Ranking minibinder variants against a protein adenylyltransferase

The target is a protein adenylyltransferase from Methanomicrobiaceae.

Target sequence: MEPESAFPDLLKYDKNFEELCRKYKVSEMFIFGSAIRSDFDPEKSDIDIMVSFRKMTPAEHADSYFGLLEELEKYFGCNIDLLEKEAVKNPYLKKNIDESGVMVYASA

Starting minibinder: MTVEERIKEFEKILALEDEEYTIPKVLYGAELLREAFREIKNWKAAEFLREAQNYLENTYDNREKYSEEELREYAIATLEALIPKYYELKAAQ

Folding the sequences together gives this model.
């Protein structure tokens, strides 16, 4: 797999990426920020990801968050800034994600 | 504080009884590990700890949504996610 070279629209065709999201019960996932620009260099930049999970207990939620974070770092080979949708309080950031973020996973 | 001193302080947090855990205590534990990893220039591990802090801080900022038991569960579950980093740090010493 070439996780960081084909961005980000091609991720939804990667079965391994889809299975990773499903394993951790992701509801939706968006990539935003510098990762969607043409000059992105995964060896030098973090990837900004916004995620939402299906409803779960505190223990399950923590397992999904930290498990997903580590697997995404492994998949992309770089640091991941993993932000939960409900934690986004800044209206300017929310607007930027809504306008320019690329959805890379959505559960059925 | 030295890396060795930070490890010893984190071990005191690990030794708490379940009912003693609070989110602020686990946040402090994460900071101890994060700064130790920064000292030995393991930036990847340090960044994982920063993400863990952010996660738990968000939960704490919204604490009115949760029971005391739920907040304790978040604290314990997050601490459990830190334990592999603790062993990684010890192995580096």
């Amino acid at each position: 797999m070439e996780p960081e070279s084909a961005f980000p629209d091609l991720l939804k065709y990667d079965k391994n990426f889809e299975e990773l999201c499903r394993k951790y019960k992701v509801s939706e996932m968006f990539i935003f920020g510098s990762a969607i620009r043409s000059d992105f260099d995964p060896e030098k930049s973090d990837i900004d990801i916004m995620v939402s999970f299906r409803k779960m207990t505190p223990a399950e939620h923590a397992d999904s968050y930290f498990g997903l974070l580590e697997e995404l770092e492994k998949y992309f080979g770089c640091n991941i800034d993993l932000l939960e949708k409900e934690a986004v309080k800044n209206p300017y950031l929310k607007k930027n994600i809504d306008e320019s973020g690329v959805m890379v996973y959505a559960s059925a | 504080m030295t890396v060795e001193e930070r490890i010893k302080e984190f071990e005191k947090i690990l030794a708490l009884e379940d009912e003693e855990y609070t989110i602020p205590k686990v946040l402090y534990g994460a900071e101890l590990l994060r700064e130790a990893f920064r000292e030995i220039k393991n930036w990847k591990a340090a960044e994982f700890l920063r993400e863990a802090q952010n996660y738990l801080e968000n939960t704490y900022d919204n604490r009115e949504k949760y029971s005391e038991e739920e907040l304790r569960e978040y604290a314990i579950a997050t601490l459990e996610a830190l334990i592999p980093k603790y062993y990684e740090l010890k192995a580096a010493q």

All structures and effects on binding described here are computed predictions, not laboratory measurements.

1. The variant p.Ala46Leu, in the binder's helix 3, is predicted to bind far more weakly than the starting design. Ala46 has no lasting contact with the target, and the leucine variant cannot be placed reliably, so the contacts do not explain the loss. The starting design remains the parent, meaning the best design so far and the one that receives the next mutation.

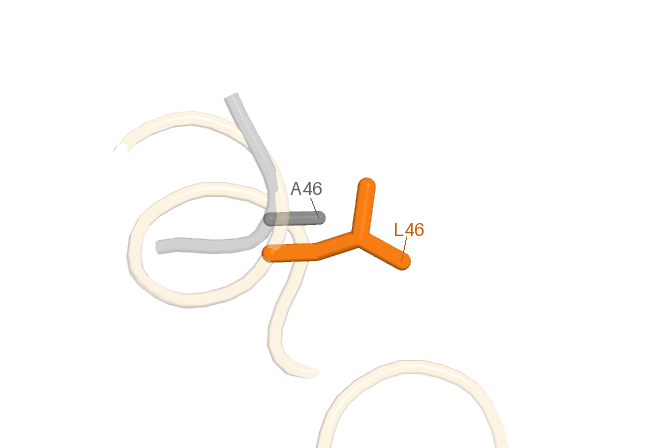
Close-up of p.Ala46Leu, with the old side chain gray and the new one orange; target residues are blue in these views, but none is near enough to appear here. Throughout, dashed lines are the polar contacts of just the one model drawn; some don't hold up in repeat predictions, and the text doesn't count them.

2. With p.Glu51Phe/p.Ala52Ile, both in helix 3, predicted affinity falls sharply. In the parent, Glu51 hydrogen bonds to the target's Tyr65 and the backbone of its Leu82, while Ala52 rests against target Phe66. No dependable binding arrangement emerges for the variant. The larger hydrophobic side chains may crowd a close-fitting surface, though neither can be blamed alone, and both are dropped.

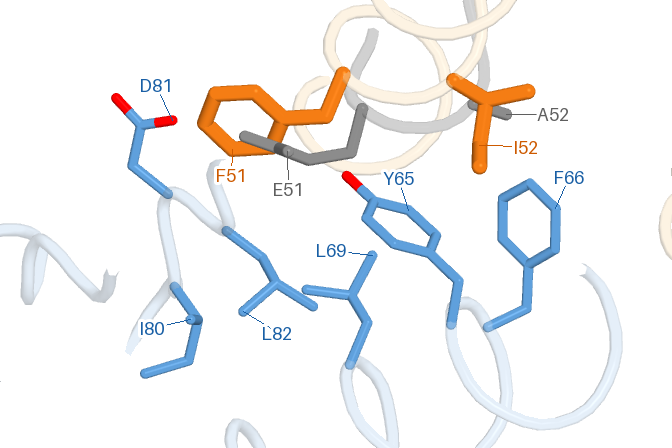
The p.Glu51Phe/p.Ala52Ile variant laid onto the parent's pose, beside target Tyr65, Phe66, Leu69 and Leu82.

3. Reversing a charge in helix 3 with p.Glu47Arg is expected to enhance affinity greatly. Glu47 sits near the target's Asp46, which is also negative, whereas arginine forms salt bridges with target Asp46 and Asp81 and lies against Asn79. Since the binder's Glu51 is also close to Asp81, the likely benefit is that a cluster of repelling acids gains a positive partner. This variant becomes the parent.

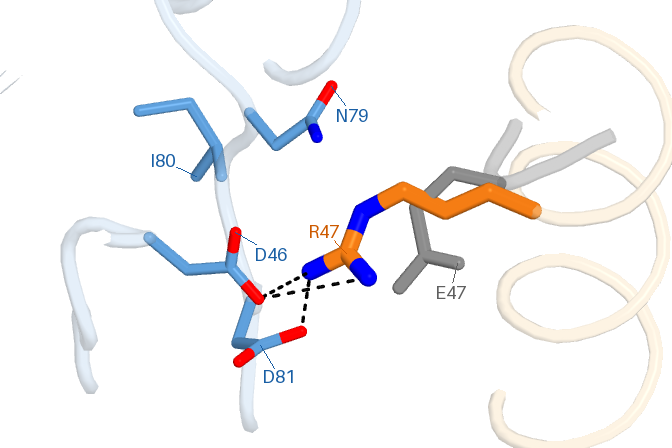
The p.Glu47Arg site, with target Asp46, Asn79, Ile80 and Asp81.

4. The helix 3 pair p.Phe48Val/p.Tyr55Leu scores far below the parent. Phe48 nestles against the target's Phe66 and Leu69, but the shorter valine keeps no consistent contact. Leu55 still meets target Ala62, Tyr65 and Phe66, yet loses the tyrosine's contact with His61 and its hydrogen bonds. Removing both rings probably leaves this hydrophobic surface poorly covered, and the parent is kept.

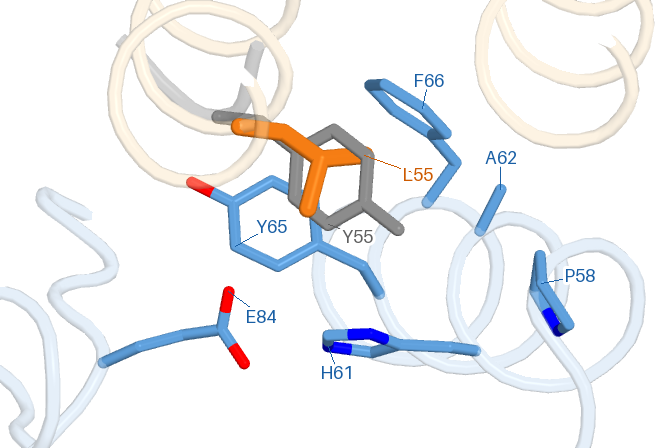
The p.Tyr55Leu mutation among target His61, Ala62, Tyr65 and Phe66.

5. Combining mutations in helices 3 and 4, p.Phe48Leu/p.Glu73Leu is expected to be a weaker binder. Leu48 only grazes the target's Leu69 and Glu73 and no longer reaches Phe66. Binder position 73 touches target Pro58 with either side chain. That points to the missing phenylalanine as the likelier cause, although the pair does not isolate it. Neither mutation is carried forward.

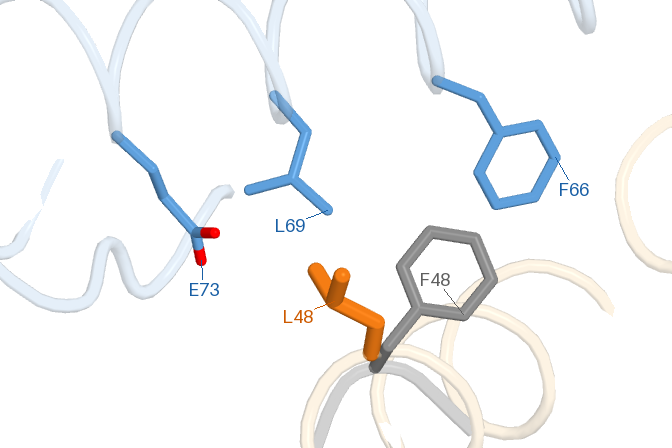
A view of p.Phe48Leu with target Phe66, Leu69 and Glu73.

6. For p.Ala52Tyr/p.Glu70Val, again spanning helices 3 and 4, predicted affinity falls steeply. The parent's Ala52 lies against target Phe66 and its Glu70 against target Pro58, while the variant's position on the target is too uncertain to read contacts from. A tyrosine may simply not fit where a methyl group sits, but the valine could also contribute. The parent stands.

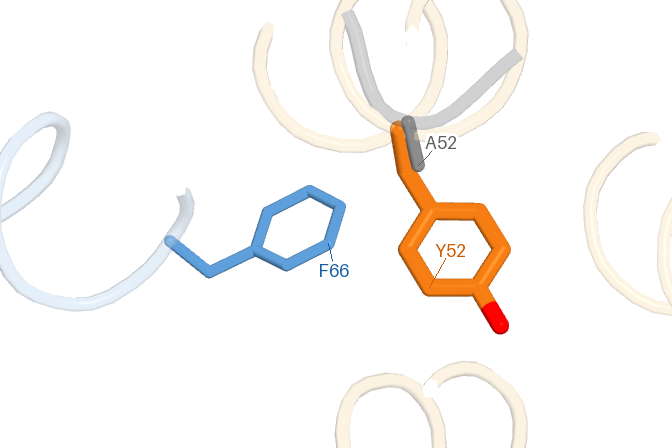
The p.Ala52Tyr mutation next to target Phe66.

7. The single mutation p.Arg47Leu is expected to reduce affinity severely. Leucine cannot replace the salt bridges that arginine makes from helix 3 to the target's Asp46 and Asp81, and no trustworthy complex is predicted. With Glu51 still on the binder, a positive charge seems important near these acids, so Arg47 stays.

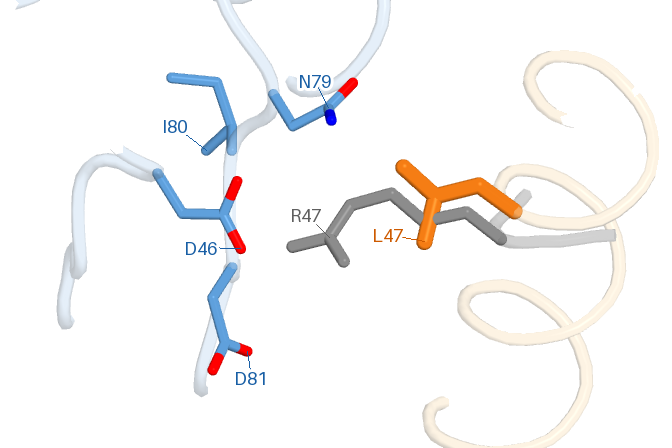
Close-up of p.Arg47Leu with target Asp46, Asn79, Ile80 and Asp81.

8. Shortening two helix 3 side chains, p.Lys44Gly/p.Phe48Val is expected to be a far weaker binder. In the parent, Lys44 just brushes target Glu73 and Phe48 covers target Phe66 and Leu69, but the variant settles into no reliable placement. Losing the ring again is a plausible cause, and glycine may also loosen the helix. The two effects cannot be separated, and both mutations are discarded.

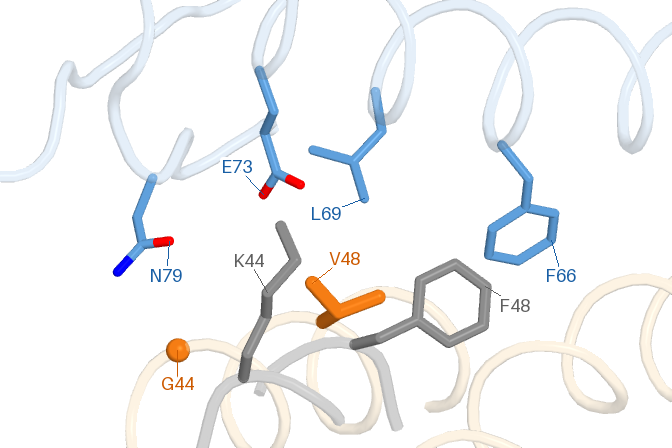
The p.Lys44Gly/p.Phe48Val pair with target Phe66, Leu69, Glu73 and Asn79.

9. Placing an aromatic residue in helix 3 with p.Arg47Tyr gives a variant predicted to bind much more weakly. The tyrosine hydrogen bonds to target Asp46 and the backbone of Ile80 and Asp81, and it leans on Asp46, Asn79 and Ile80. Binder Glu51 also regains its hydrogen bond to the backbone of target Leu82. In this parent, those neutral interactions apparently cannot make up for the lost salt bridges, and arginine is retained.

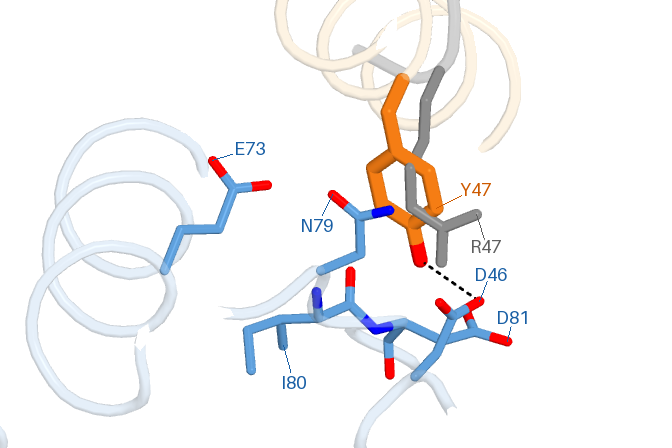
The p.Arg47Tyr mutation beside target Asp46, Asn79, Ile80 and Asp81.

10. The helix 3 variant p.Glu51Asn is predicted to bind more tightly. Glu51 hydrogen bonds to target Tyr65 but holds a negative charge close to target Asp81. The neutral asparagine keeps the contact with target Leu69, bonds to Tyr65 through its own backbone, and hydrogen bonds to the target backbone at Ile80 and Leu82. Nearby, binder Tyr55 trades its hydrogen bond to target His61 for contact with Glu84. Relief of charge repulsion is a likely reason for the gain, and Asn51 joins Arg47 in the new parent.

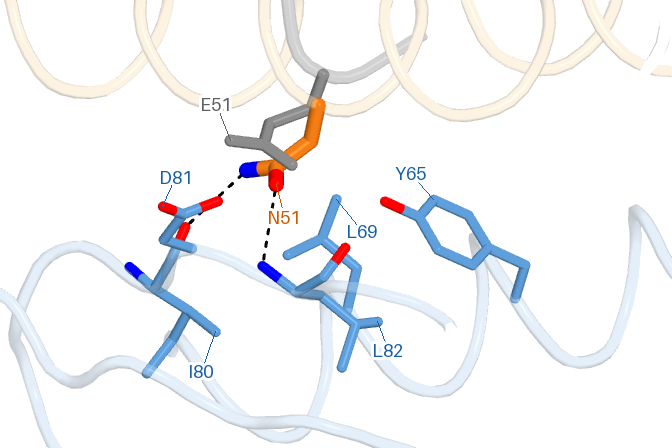
A view of p.Glu51Asn with target Tyr65, Leu69, Ile80, Asp81 and Leu82.

11. With p.Phe48Lys in helix 3, predicted affinity falls a long way. Lysine finds a salt bridge with target Glu73 but gives up the ring's contacts with target Phe66 and Leu69. Binder Asn51 also loses its hydrogen bonds to target Tyr65 and Leu82. Because position 48 changes alone here, this is the clearest sign that hydrophobic coverage at this spot is worth more than a new charge pair. The parent keeps Phe48.

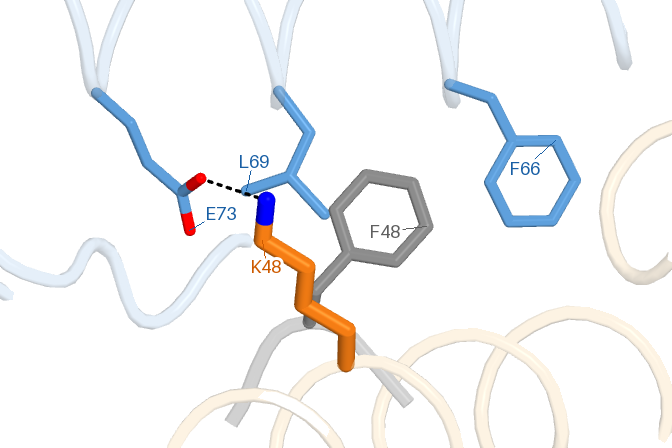
The p.Phe48Lys site, with target Phe66, Leu69 and Glu73.

12. Trimming a helix 3 side chain with p.Asn51Ala leaves predicted affinity about the same. Alanine lacks the asparagine's hydrogen bonds and only skims target Tyr65 and Leu69. Binder Phe48 slips off Leu69, while Tyr55 leaves target Glu84 and recovers its hydrogen bond to His61. That alanine does about as well suggests that removing the acid at position 51 matters more than the bonds asparagine adds. The parent is unchanged.

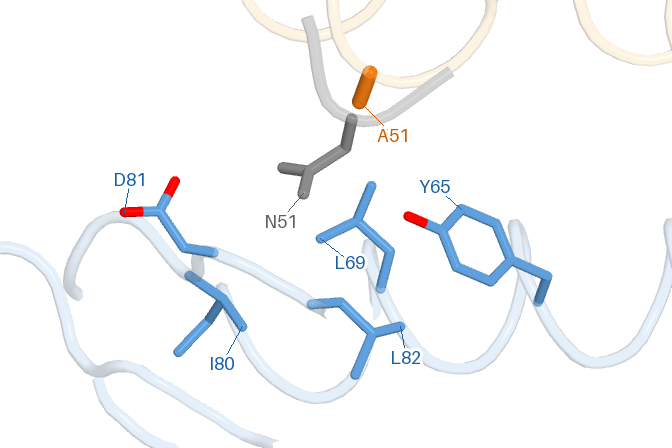
Close-up of p.Asn51Ala with target Tyr65, Leu69, Asp81 and Leu82.

13. The variant p.Tyr55Phe/p.Ala81His, in helices 3 and 4, is expected to be a stronger binder. Phe55 loses the hydrogen bond to the backbone of target Ala62, but its ring still sits among His61, Ala62, Tyr65, Phe66 and Glu84. Binder His81 preserves the alanine's contact with target Phe66 and adds a hydrogen bond to Asp63. Elsewhere, binder Asn58 gains hydrogen bonds to target Glu84 and the backbone of Ala87, and binder Ala77 meets target Ala59. The helices may be seated more snugly, though neither mutation can take the credit alone. Both pass into the new parent.

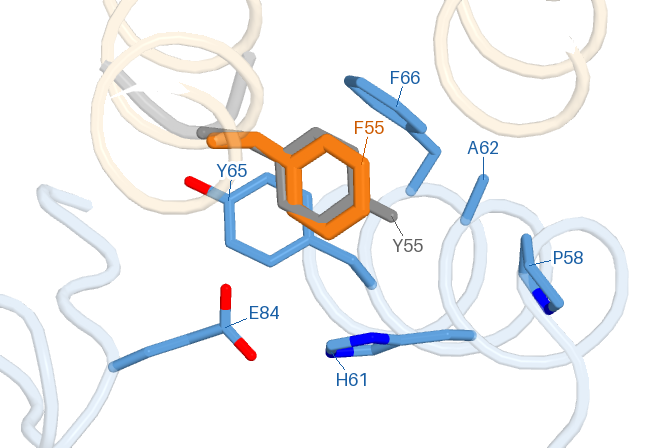
The p.Tyr55Phe mutation among target His61, Ala62, Tyr65, Phe66 and Glu84.

14. In helix 4, p.Lys85Val scores about level with the parent. Neither lysine nor valine makes a persistent contact with the target, which fits a position outside the interface. The mutation is not adopted.

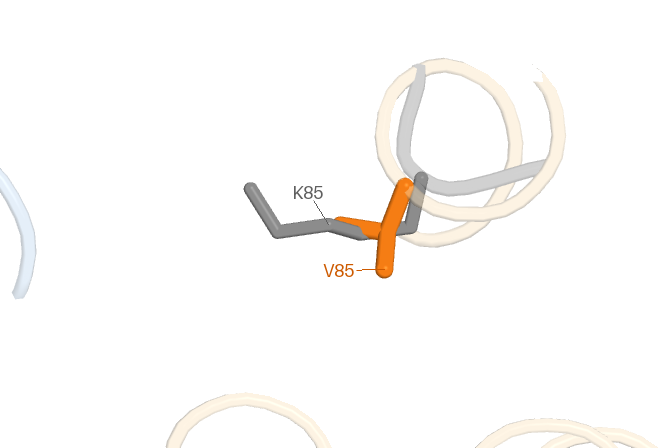
The p.Lys85Val site, with no target residue near enough to be drawn.

15. Together, p.Phe55Ile/p.Ala77Leu in helices 3 and 4 are expected to reduce affinity. Isoleucine still touches target His61, Tyr65 and Phe66 but misses Ala62 and Glu84, while Leu77 meets target Ala59 as alanine does. Binder Asn51 loses its contacts with target Tyr65, Leu69 and Ile80. New contacts appear, from binder Lys44 to target Asn79 and from binder Arg47 and Asn51 to target Asp81, but they seem not to compensate. A branched side chain may fill the ring's site poorly, or the larger Leu77 may shift the binder. The parent stays as it is.

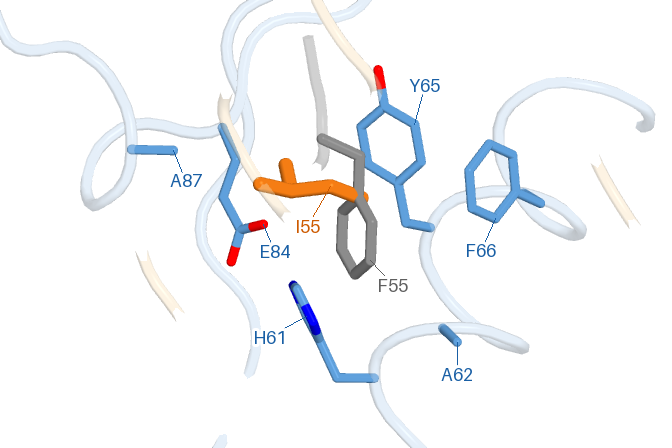
A view of p.Phe55Ile with target His61, Ala62, Tyr65, Phe66 and Glu84.

16. The pair p.Asn51Met/p.Glu70Arg, also in helices 3 and 4, is predicted to bind about as tightly as the parent. Methionine keeps the contact with target Leu69 without the asparagine's hydrogen bonds, and Arg70 rests on target Pro58 as glutamate does. Binder Arg47 exchanges its salt bridge to target Asp81 for a bond to the Ile80 backbone, and His81 gains contact with target Ala62. Binder Phe48 loses contact with target Leu69, and Asn58 its bond to target Glu84. Position 51 again appears to accept a different neutral residue, but neither mutation is kept.

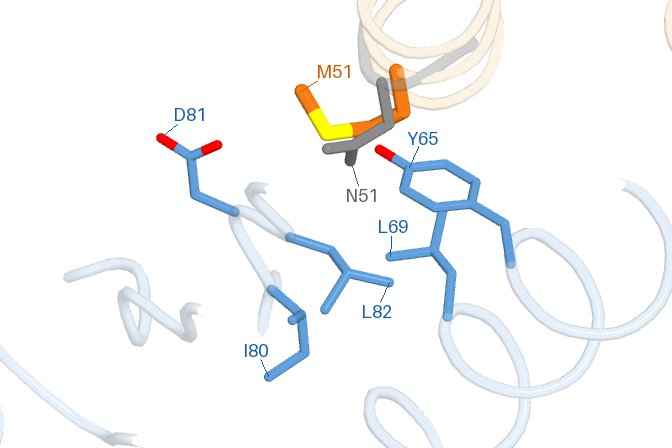
The p.Asn51Met mutation beside target Tyr65, Leu69, Ile80, Asp81 and Leu82.

17. Restoring the starting residue in helix 3 with p.Arg47Glu makes little difference to predicted affinity. The arginine's salt bridges disappear, and glutamate lies against target Asn79, close to the like-charged Asp46. However, binder Arg50 now forms a salt bridge with target Asp81. Binder Phe48 also gains contact with target Glu70, while Asn58 loses its bond to target Glu84. With Glu51 gone, Arg50 stepping in and more contacts made elsewhere, the interface probably depends less on Arg47 than it does in the earlier parent. The parent is retained.

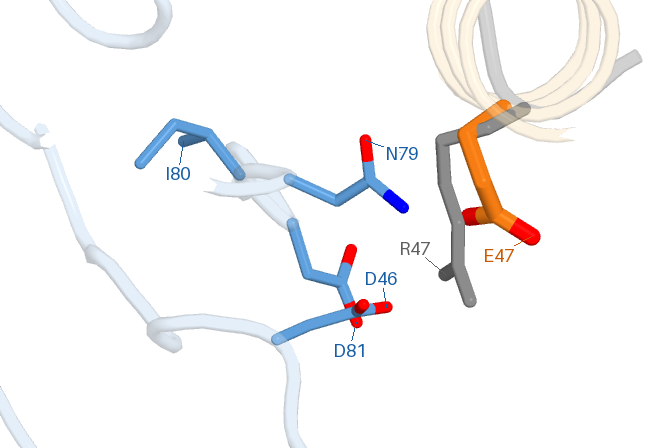
Close-up of p.Arg47Glu with target Asp46, Asn79, Ile80 and Asp81.

The best design overall is variant 13, which carries p.Glu47Arg/p.Glu51Asn/p.Tyr55Phe/p.Ala81His. It is predicted to bind far more tightly than the starting design, and its interface is modelled with confidence.

Final minibinder: MTVEERIKEFEKILALEDEEYTIPKVLYGAELLREAFREIKNWKAARFLRNAQNFLENTYDNREKYSEEELREYAIATLEHLIPKYYELKAAQ

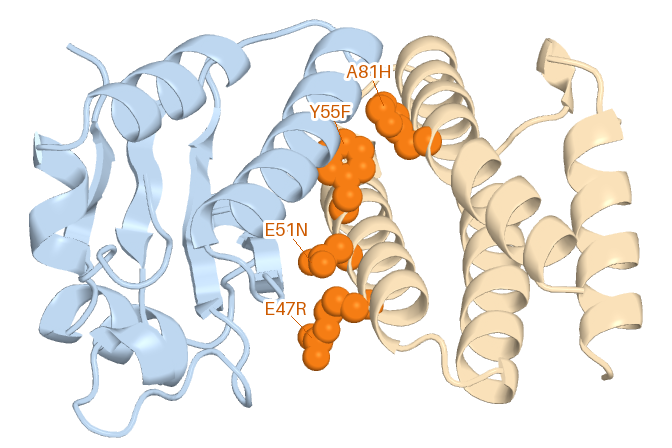
The whole final complex, with the target pale blue, the binder pale orange and the side chains that differ from the start as orange spheres.

For this target, the predictions favor a binder that covers the hydrophobic surface around the target's Tyr65, Phe66 and Leu69 with aromatic rings from helix 3. Phenylalanine is preferred at binder position 48, where every variant with a replacement scores lower. Position 55 does well with phenylalanine or tyrosine, and position 52 with a small alanine, although the evidence for both comes from paired mutations. Helix 4 completes the interface: binder Thr78 and His81 lie against target Phe66, His81 bonds to target Asp63, and Tyr74 meets target Pro58 and His61.

Near the target's Asp46 and Asp81, the predictions favor a neutral residue at binder position 51, such as asparagine, alanine or methionine, and an arginine within reach of the acids. Arg47 matters greatly while Glu51 is present, but much less in the final design, where Arg50 appears able to stand in. The features to avoid are acids at both 47 and 51, the loss of either aromatic ring, leucine at 46 and, probably, bulky side chains at 52.